The target is a DJ-1/PfpI family protein from Streptomyces.

Target sequence: MAQRTVLLILFDGVQSLDVTGPLEVFAGAELQAPGSYGIRTASLDGAPVRTSSGLTLAPDTSLAAAPAPHTLLVPRRPGAPGARPPP

Starting nanobody, numbered sequentially along the chain: EVQLVESGGGLVQAGGFLRLSCELRGSTFSTYISAWFRQAPGKEREFVAGMSGSTTYAEFVKGRFTISRDNAKSTVYLQMSSLKPEDTAIYFCARVLYDDDDEDYNGELYWGRGTQVTVSS

Predicted starting complex, target first:
Amino acid sequence: MAQRTVLLILFDGVQSLDVTGPLEVFAGAELQAPGSYGIRTASLDGAPVRTSSGLTLAPDTSLAAAPAPHTLLVPRRPGAPGARPPP
Amino acid sequence: EVQLVESGGGLVQAGGFLRLSCELRGSTFSTYISAWFRQAPGKEREFVAGMSGSTTYAEFVKGRFTISRDNAKSTVYLQMSSLKPEDTAIYFCARVLYDDDDEDYNGELYWGRGTQVTVSS
């Protein structure tokens, strides 16, 4: 089966859960079915980014150098509203 | 329909200047990430300048270019000065758009069609 490629975009101010959550999901999928997914991270210029919570994340590559992925994931923008409470 | 429209390219002599524009049309979506890339014939596309809360520049820029934006016009600019023949390329705008009505806020990356910059010696 062909591996499905996923590219996750990083930027300064990213919420770390918007990065680590998808990473854990795809890592879990890879454990269950080796070779099923290839997830990589990219920043615009390939430089590390600082999360809104103060972590520094080093990307795998730059956006320009990344091969076209099957799926592009873009974390929520900084300051986006969180999940609304149920009514 | 959502479109990114680049403009401002052209032919200029070395040492000259140009201002590239990247206008977002057909959308009320917000943007946070905007960037300029370039591609010369036979070369890979490379990062030039980006904006995602702060500005970043490729090392080859060496203070010659400035990225900026005008949110009222939904436009991102690249002010280019001290142009060199090595800057000859097609310049592409890339912007990430967010649908503010979508609870999961997944963004989409859009690329412009590019604008040609030609710097003669």

All structures and binding effects described here are computed estimates that experiments would have to confirm.

How would predicted binding shift if the binder took on A to T at position 35 in CDR1 and G to R at position 107 in CDR3? It would likely weaken. A35 rests against target L44, which threonine only grazes. The arginine hydrogen-bonds to the backbone of target V74, but the binder shifts and loses contacts with target R77 and P78. Larger side chains may fit poorly here, though neither mutation can be blamed alone.

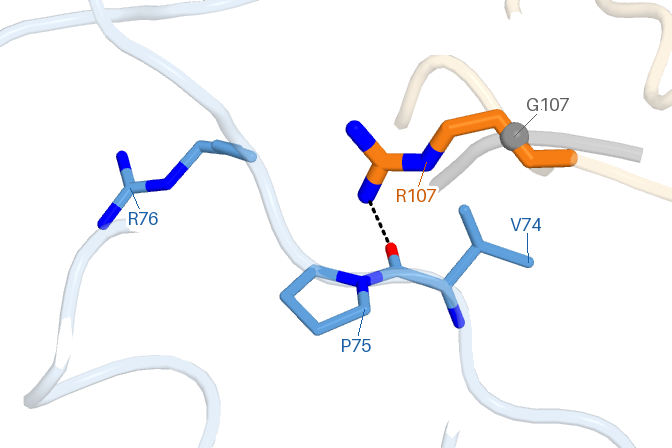
G to R at position 107 near target V74, P75 and R76, with the old side chain gray, the new one orange and target residues blue. Only one of the repeated predictions is pictured each time, with dashes for its possible hydrogen bonds; the text follows the consensus of the predictions, so the two can differ.

Do Y to W at position 32 in CDR1 and E to P at position 103 in CDR3 help, hurt or make no difference? They are predicted to help, and this mutant replaces the starting design as the reference. Tryptophan keeps tyrosine's contacts with target F11, R77 and P78, while proline just brushes target R84. Binder S52 and W111 gain contacts with target F11 and A64, respectively. A broader ring or a stiffer loop could be responsible.

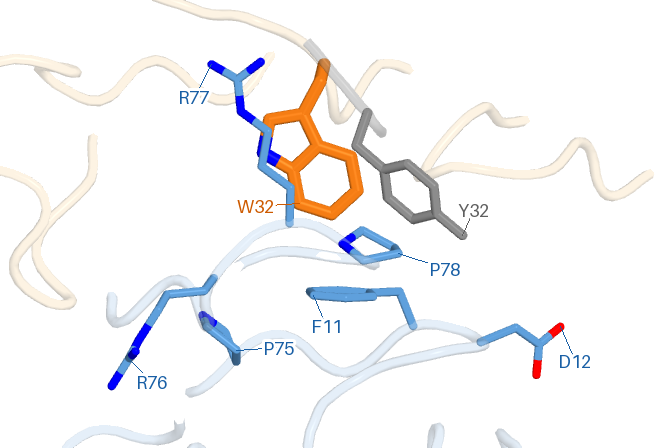
Y to W at position 32, beside target F11, R77 and P78.

Would you expect I to L at position 33 in CDR1 and Y to P at position 98 in CDR3 to loosen the binder's hold? Yes, the modelled hold loosens. Leucine still meets target F11, but proline gives up tyrosine's packing against target V74 and its hydrogen bond to target R77. Uncovering V74 or constraining the loop may be costly, and leucine's different shape could contribute.

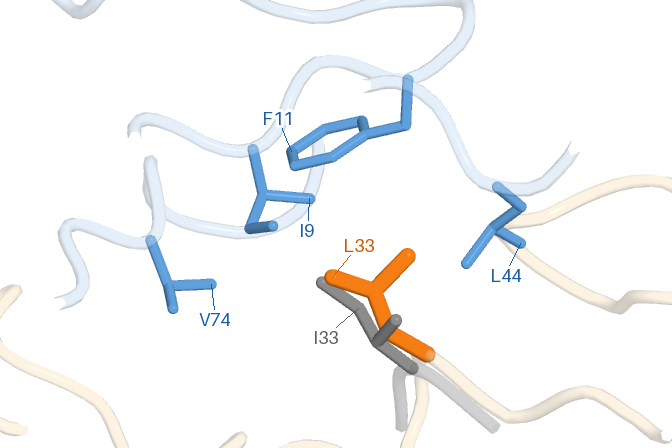
I to L at position 33, near target I9, F11 and L44.

Is it true, as a colleague might suspect, that Y to H at position 105 in CDR3 weakens predicted binding? No, it stays comparable, and the reference is kept. Histidine trades contacts with target D18 and R84 for one with target R76, while the main-chain hydrogen bond to target V74 survives. That bond needs no particular side chain, which may explain the tolerance.

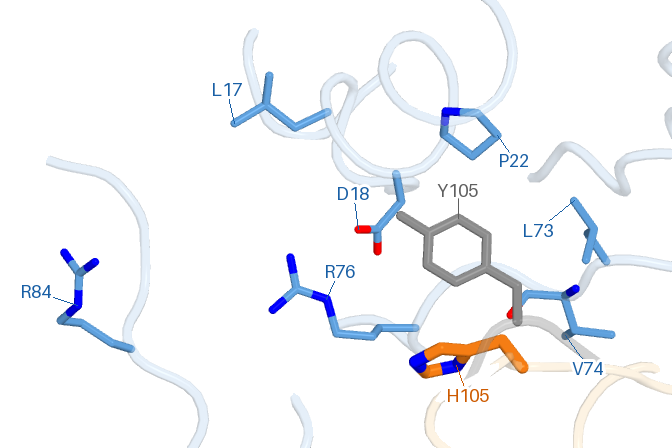
Y to H at position 105, with target D18, V74, R76 and R84.

What would happen with W to Y at position 32 and Y to F at position 105? Binding would probably change little, so neither is adopted. Y32 covers target F11, R77 and P78 as tryptophan does, and adds a hydrogen bond to the backbone of target P75. F105 preserves the main-chain bond to target V74. In this pairing, one aromatic ring seems able to stand in for another.

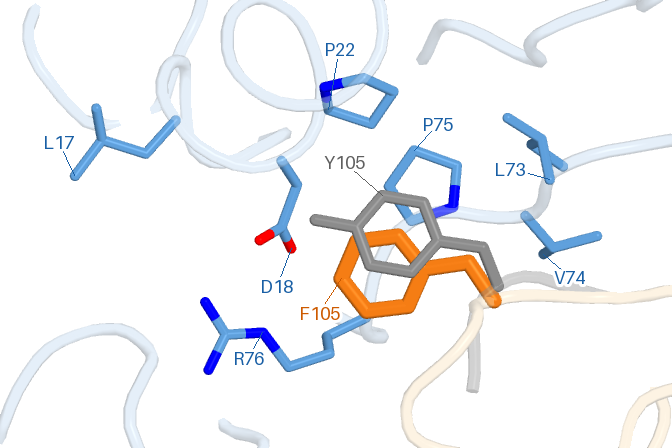
Y to F at position 105, near target D18, V74 and R76.

How would you rate D to W at position 104 with G to V at position 107, both in CDR3? The pair is predicted to hurt. Where aspartate hardly reaches the target, tryptophan lies against its P22 and P85, and valine meets its L72 and V74. However, the main-chain hydrogen bonds from binder positions 107 and 105 to target L72 and V74 disappear. The added nonpolar contact apparently cannot replace that backbone pairing.

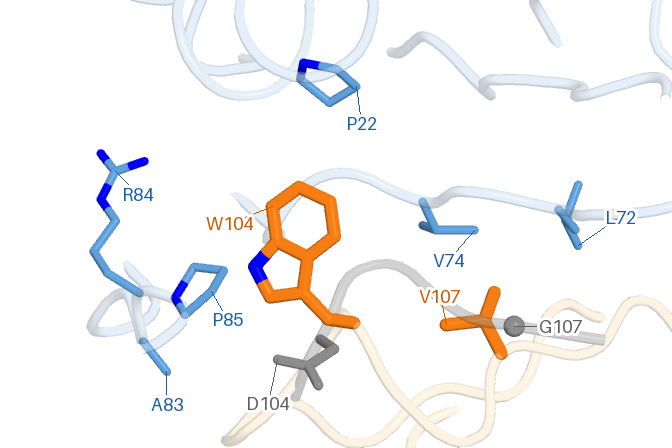
D to W at position 104 and G to V at position 107, with target P22, L72, V74 and P85.

Would I to L at position 33 with L to V at position 109 in CDR3 loosen the grip? Yes, the prediction is far worse. In the reference, I33 touches target F11 and L109 touches target L63. The mutant cannot be placed reliably on the target, so there are no new contacts to explain why such conservative changes cost so much.

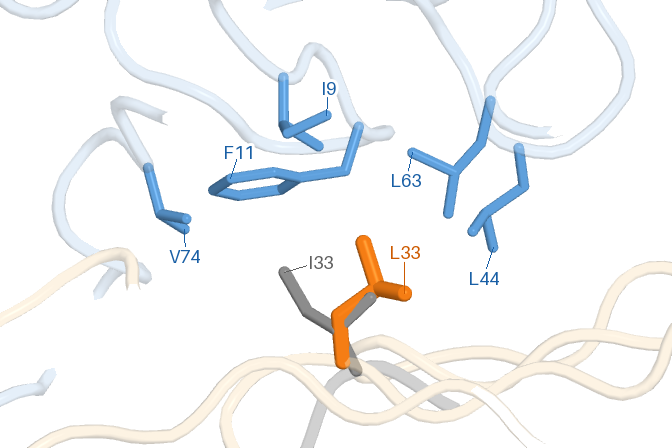
I to L at position 33, with target I9, F11, L44 and L63.

Suppose a colleague expects poorer binding from Y to N at position 98 and G to K at position 107. Do the predictions agree? They do, by a wide margin. The reference uses Y98 to contact target V74 and R77, and G107 to pair with the backbone of target L72. Lysine might crowd that pairing, but this is a guess, since the mutant has no trustworthy modelled arrangement.

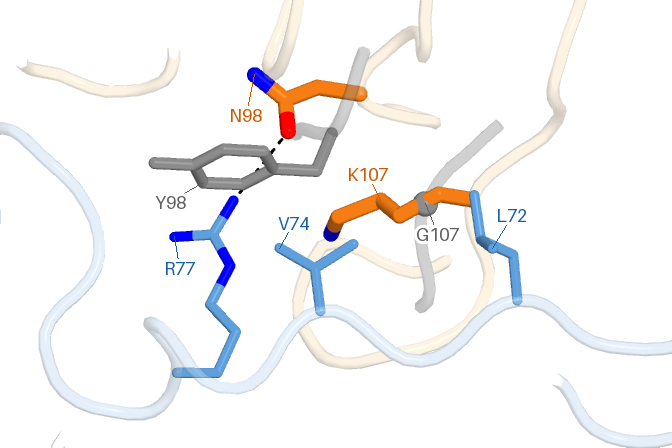
Y to N at position 98 and G to K at position 107, with target L72, V74 and R77.

How would binding respond to W to S at position 32 alone? It would likely weaken. Tryptophan spans target F11, R77 and P78, whereas serine reaches only target V74. New contacts elsewhere, including binder I33 against target I9, do not make up the difference. This single mutation suggests that the patch needs a broad ring, which suits aromatic, arginine and proline neighbours alike.

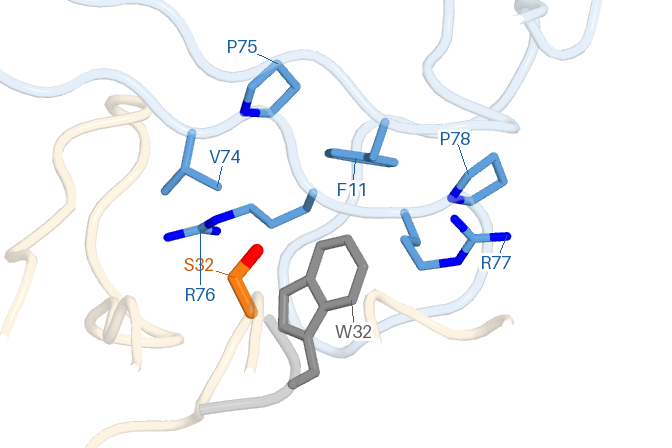
W to S at position 32, among target F11, V74, R77 and P78.

Is D to P at position 100 in CDR3 helpful, harmful or neutral? It is computed to be about neutral, and the reference stands. The salt bridge to target R77 vanishes, as do the hydrogen bonds to that arginine from binder S30 and Y98. These polar links may be worth little because water competes for the same groups.

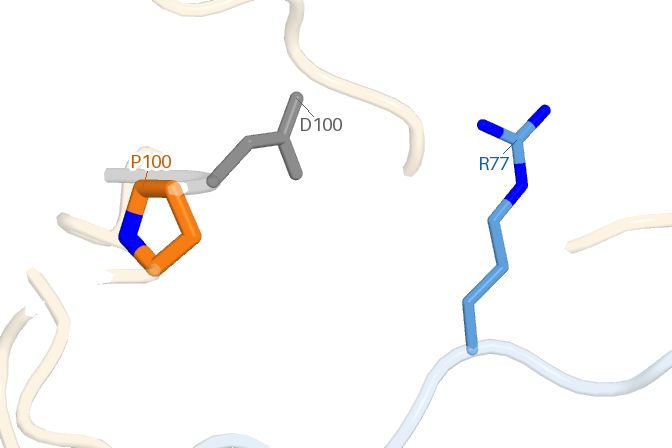
D to P at position 100, beside target R77.

Should Y to W at position 105 and L to Y at position 109 slacken the hold? Yes, it is expected to slacken. W105 keeps the backbone bond to target V74, and Y109 extends beyond target L63 to P69 and L72. Meanwhile, binder framework residue F37 loses contact with target L63. The extra bulk may disturb neighbouring packing, although the contacts do not settle the cause.

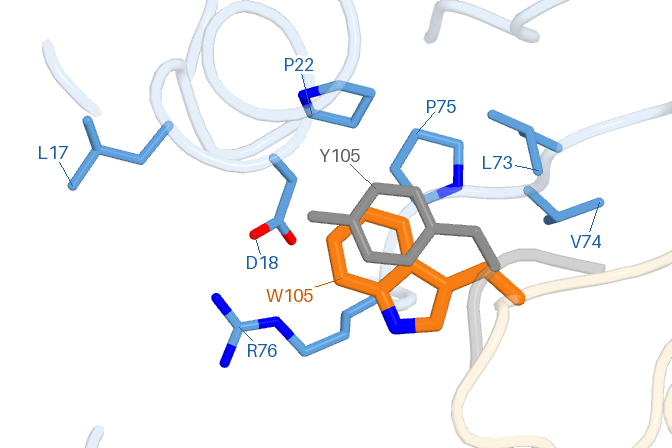
Y to W at position 105, with target D18, V74, P75 and R76.

Would you side with someone who expects I to V at position 33 and G to V at position 107 to weaken binding? The prediction does, with a large drop. No dependable structure of the complex emerges, leaving the fate of the old contacts with target F11 and L72 unknown. Every replacement of G107 so far accompanies a loss, which suggests a need for glycine, though each comes with another mutation.

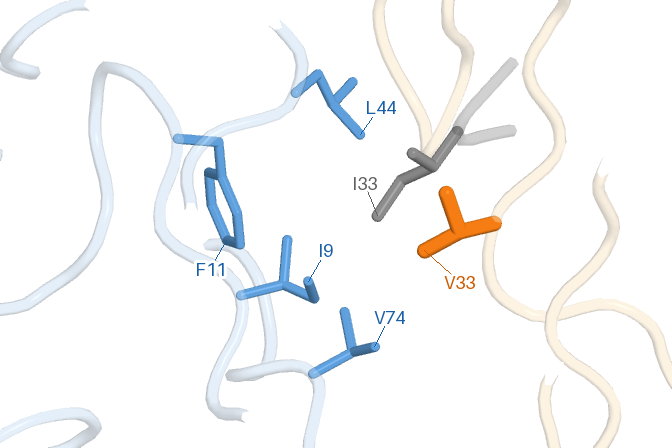
I to V at position 33, near target I9, F11 and L44.

Which way would binding move with S to G at position 30 in CDR1 and S to R at position 52 in CDR2? It would probably fall. Glycine drops the hydrogen bond to target R77. Arginine keeps serine's contact with target F11 and bonds to the backbone of target P75, but binder W32 comes away from target F11, R77 and P78. The long arginine may be competing for tryptophan's space.

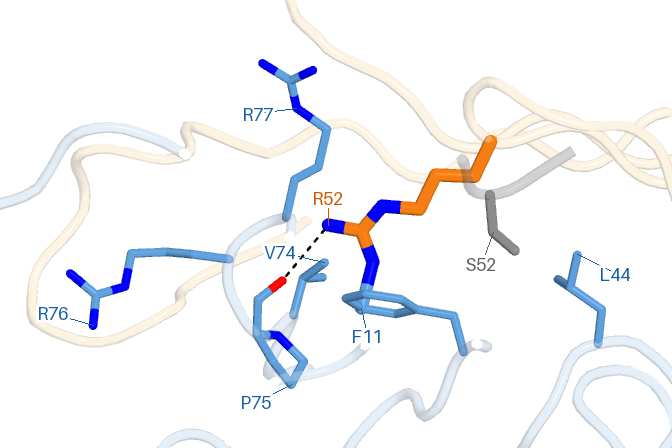
S to R at position 52, with target F11, P75 and R77.

Does T to K at position 56 in CDR2 help, hurt or do neither? It is predicted to help, and this mutant becomes the reference. Threonine scarcely reaches target D45, whereas the longer, positively charged lysine lies against it and forms a salt bridge. That pairing plausibly explains the gain, which comes even though binder Y98 loses its hydrogen bond to target R77.

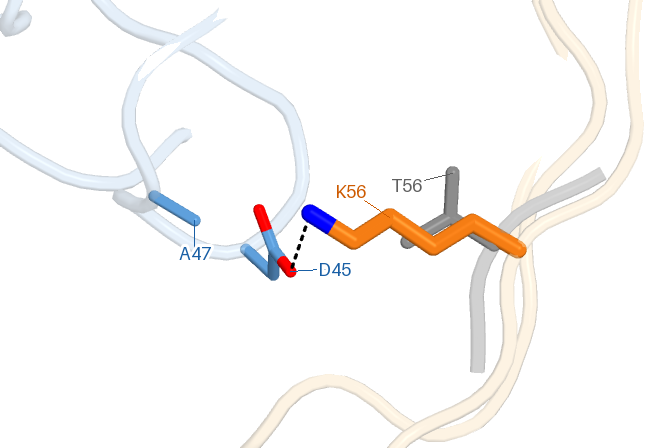
T to K at position 56, near target D45 and A47.

Would you expect a looser hold from W to Y at position 32 and D to Q at position 100? Yes, the computed hold is much looser. Tyrosine bonds to the backbone of target P75 and R77 but leaves P78, and glutamine forfeits the salt bridge to target R77. Target V74 also loses its packing with binder Y98 and its backbone bond with binder Y105. Since both mutated positions tolerate changes in earlier mutants, these indirect losses may be what matters.

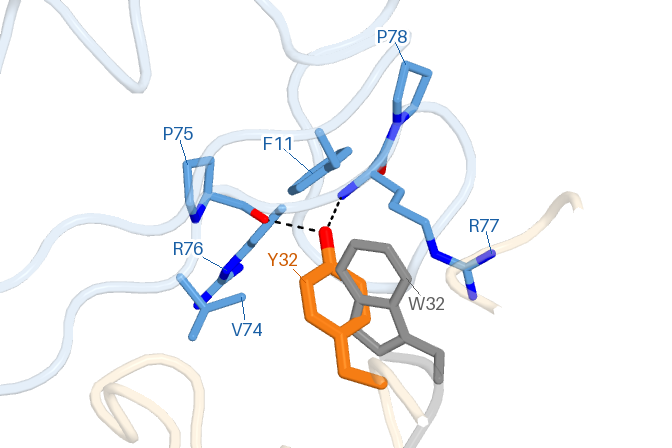
W to Y at position 32, among target F11, P75, R77 and P78.

A colleague thinks S to G at position 52 and D to S at position 100 will weaken predicted binding. Is that so? No, it is comparable, and the reference is unchanged. The mutated residues let go of target F11 and R77, and binder K56 parts from target D45. New contacts of binder S54 with target D12 and binder I33 with target L44 may compensate.

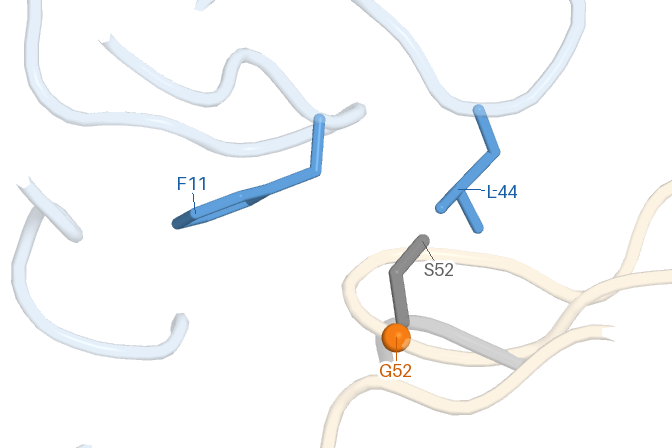
S to G at position 52, with target F11 and L44.

How would binding shift with F to L at position 29 in CDR1 and Y to S at position 98? It would probably strengthen, and both mutations enter the reference. Neither residue at position 29 has a lasting contact with the target, and serine touches target V74 as tyrosine does. The contacts do not explain the gain or reveal which mutation supplies it.

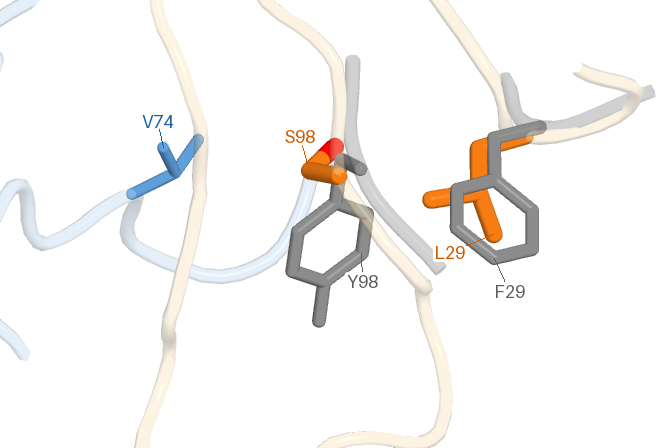
F to L at position 29 and Y to S at position 98, with target V74.

What is your verdict on D to N at position 100 with Y to F at position 105: better, worse or level? The prediction is about level, so neither is carried forward. Asparagine swaps the salt bridge with target R77 for a hydrogen bond to its backbone. Phenylalanine cannot make tyrosine's hydrogen bond to target D18, but it keeps the main-chain bond to target V74 and adds contact with target P22, L73 and P75. These exchanges appear to balance.

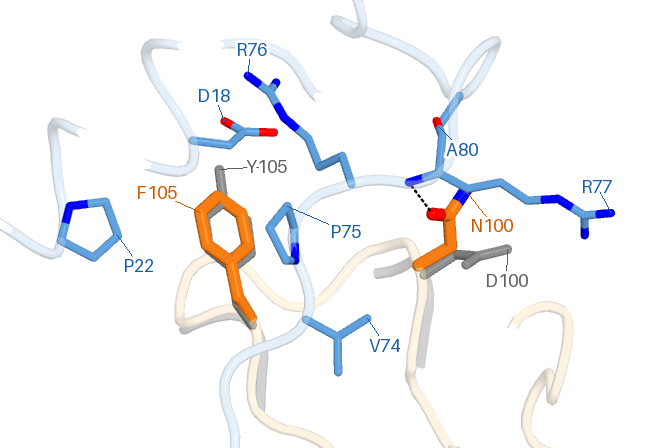
D to N at position 100 and Y to F at position 105, with target D18, P22, V74 and R77.

The best design overall carries F to L at position 29, Y to W at position 32, T to K at position 56, Y to S at position 98 and E to P at position 103. It is predicted to bind far better than the starting nanobody, and its interface is modelled with confidence.

Final sequence: EVQLVESGGGLVQAGGFLRLSCELRGSTLSTWISAWFRQAPGKEREFVAGMSGSTKYAEFVKGRFTISRDNAKSTVYLQMSSLKPEDTAIYFCARVLSDDDDPDYNGELYWGRGTQVTVSS

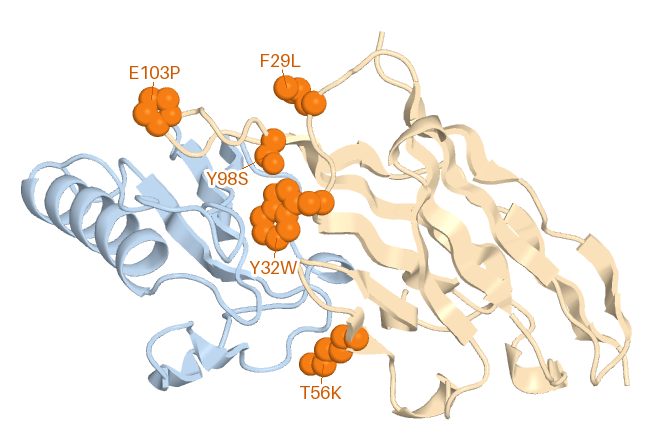
The final complex, with the target pale blue, the binder pale orange and the side chains that differ from the start as orange spheres.

For this target, the predictions favor a large aromatic residue at binder position 32, with tryptophan the safest choice, to cover target F11, R77 and P78. They also favor lysine at position 56, opposite target D45, and a CDR3 that pairs its backbone with target L72 and V74. That pairing is served by glycine at position 107 and by tyrosine, phenylalanine or histidine at position 105. Serine is enough at position 98 to touch target V74, at least alongside leucine at position 29.

Around these positions, the favored designs keep their nonpolar packing: binder I33 against target F11, binder A35 and F47 against target L44, and binder F37, L109 and W111 over the patch formed by target L63 and A64. The salt bridge from binder position 100 appears dispensable.

The predictions argue against a small residue at position 32. They also discourage replacing G107, I33 or L109, and placing threonine at 35, arginine at 52 or proline at 98, although those warnings rest on paired mutations. Extra contacts tend not to pay when they displace the binder's W32 or break its backbone pairing with the target.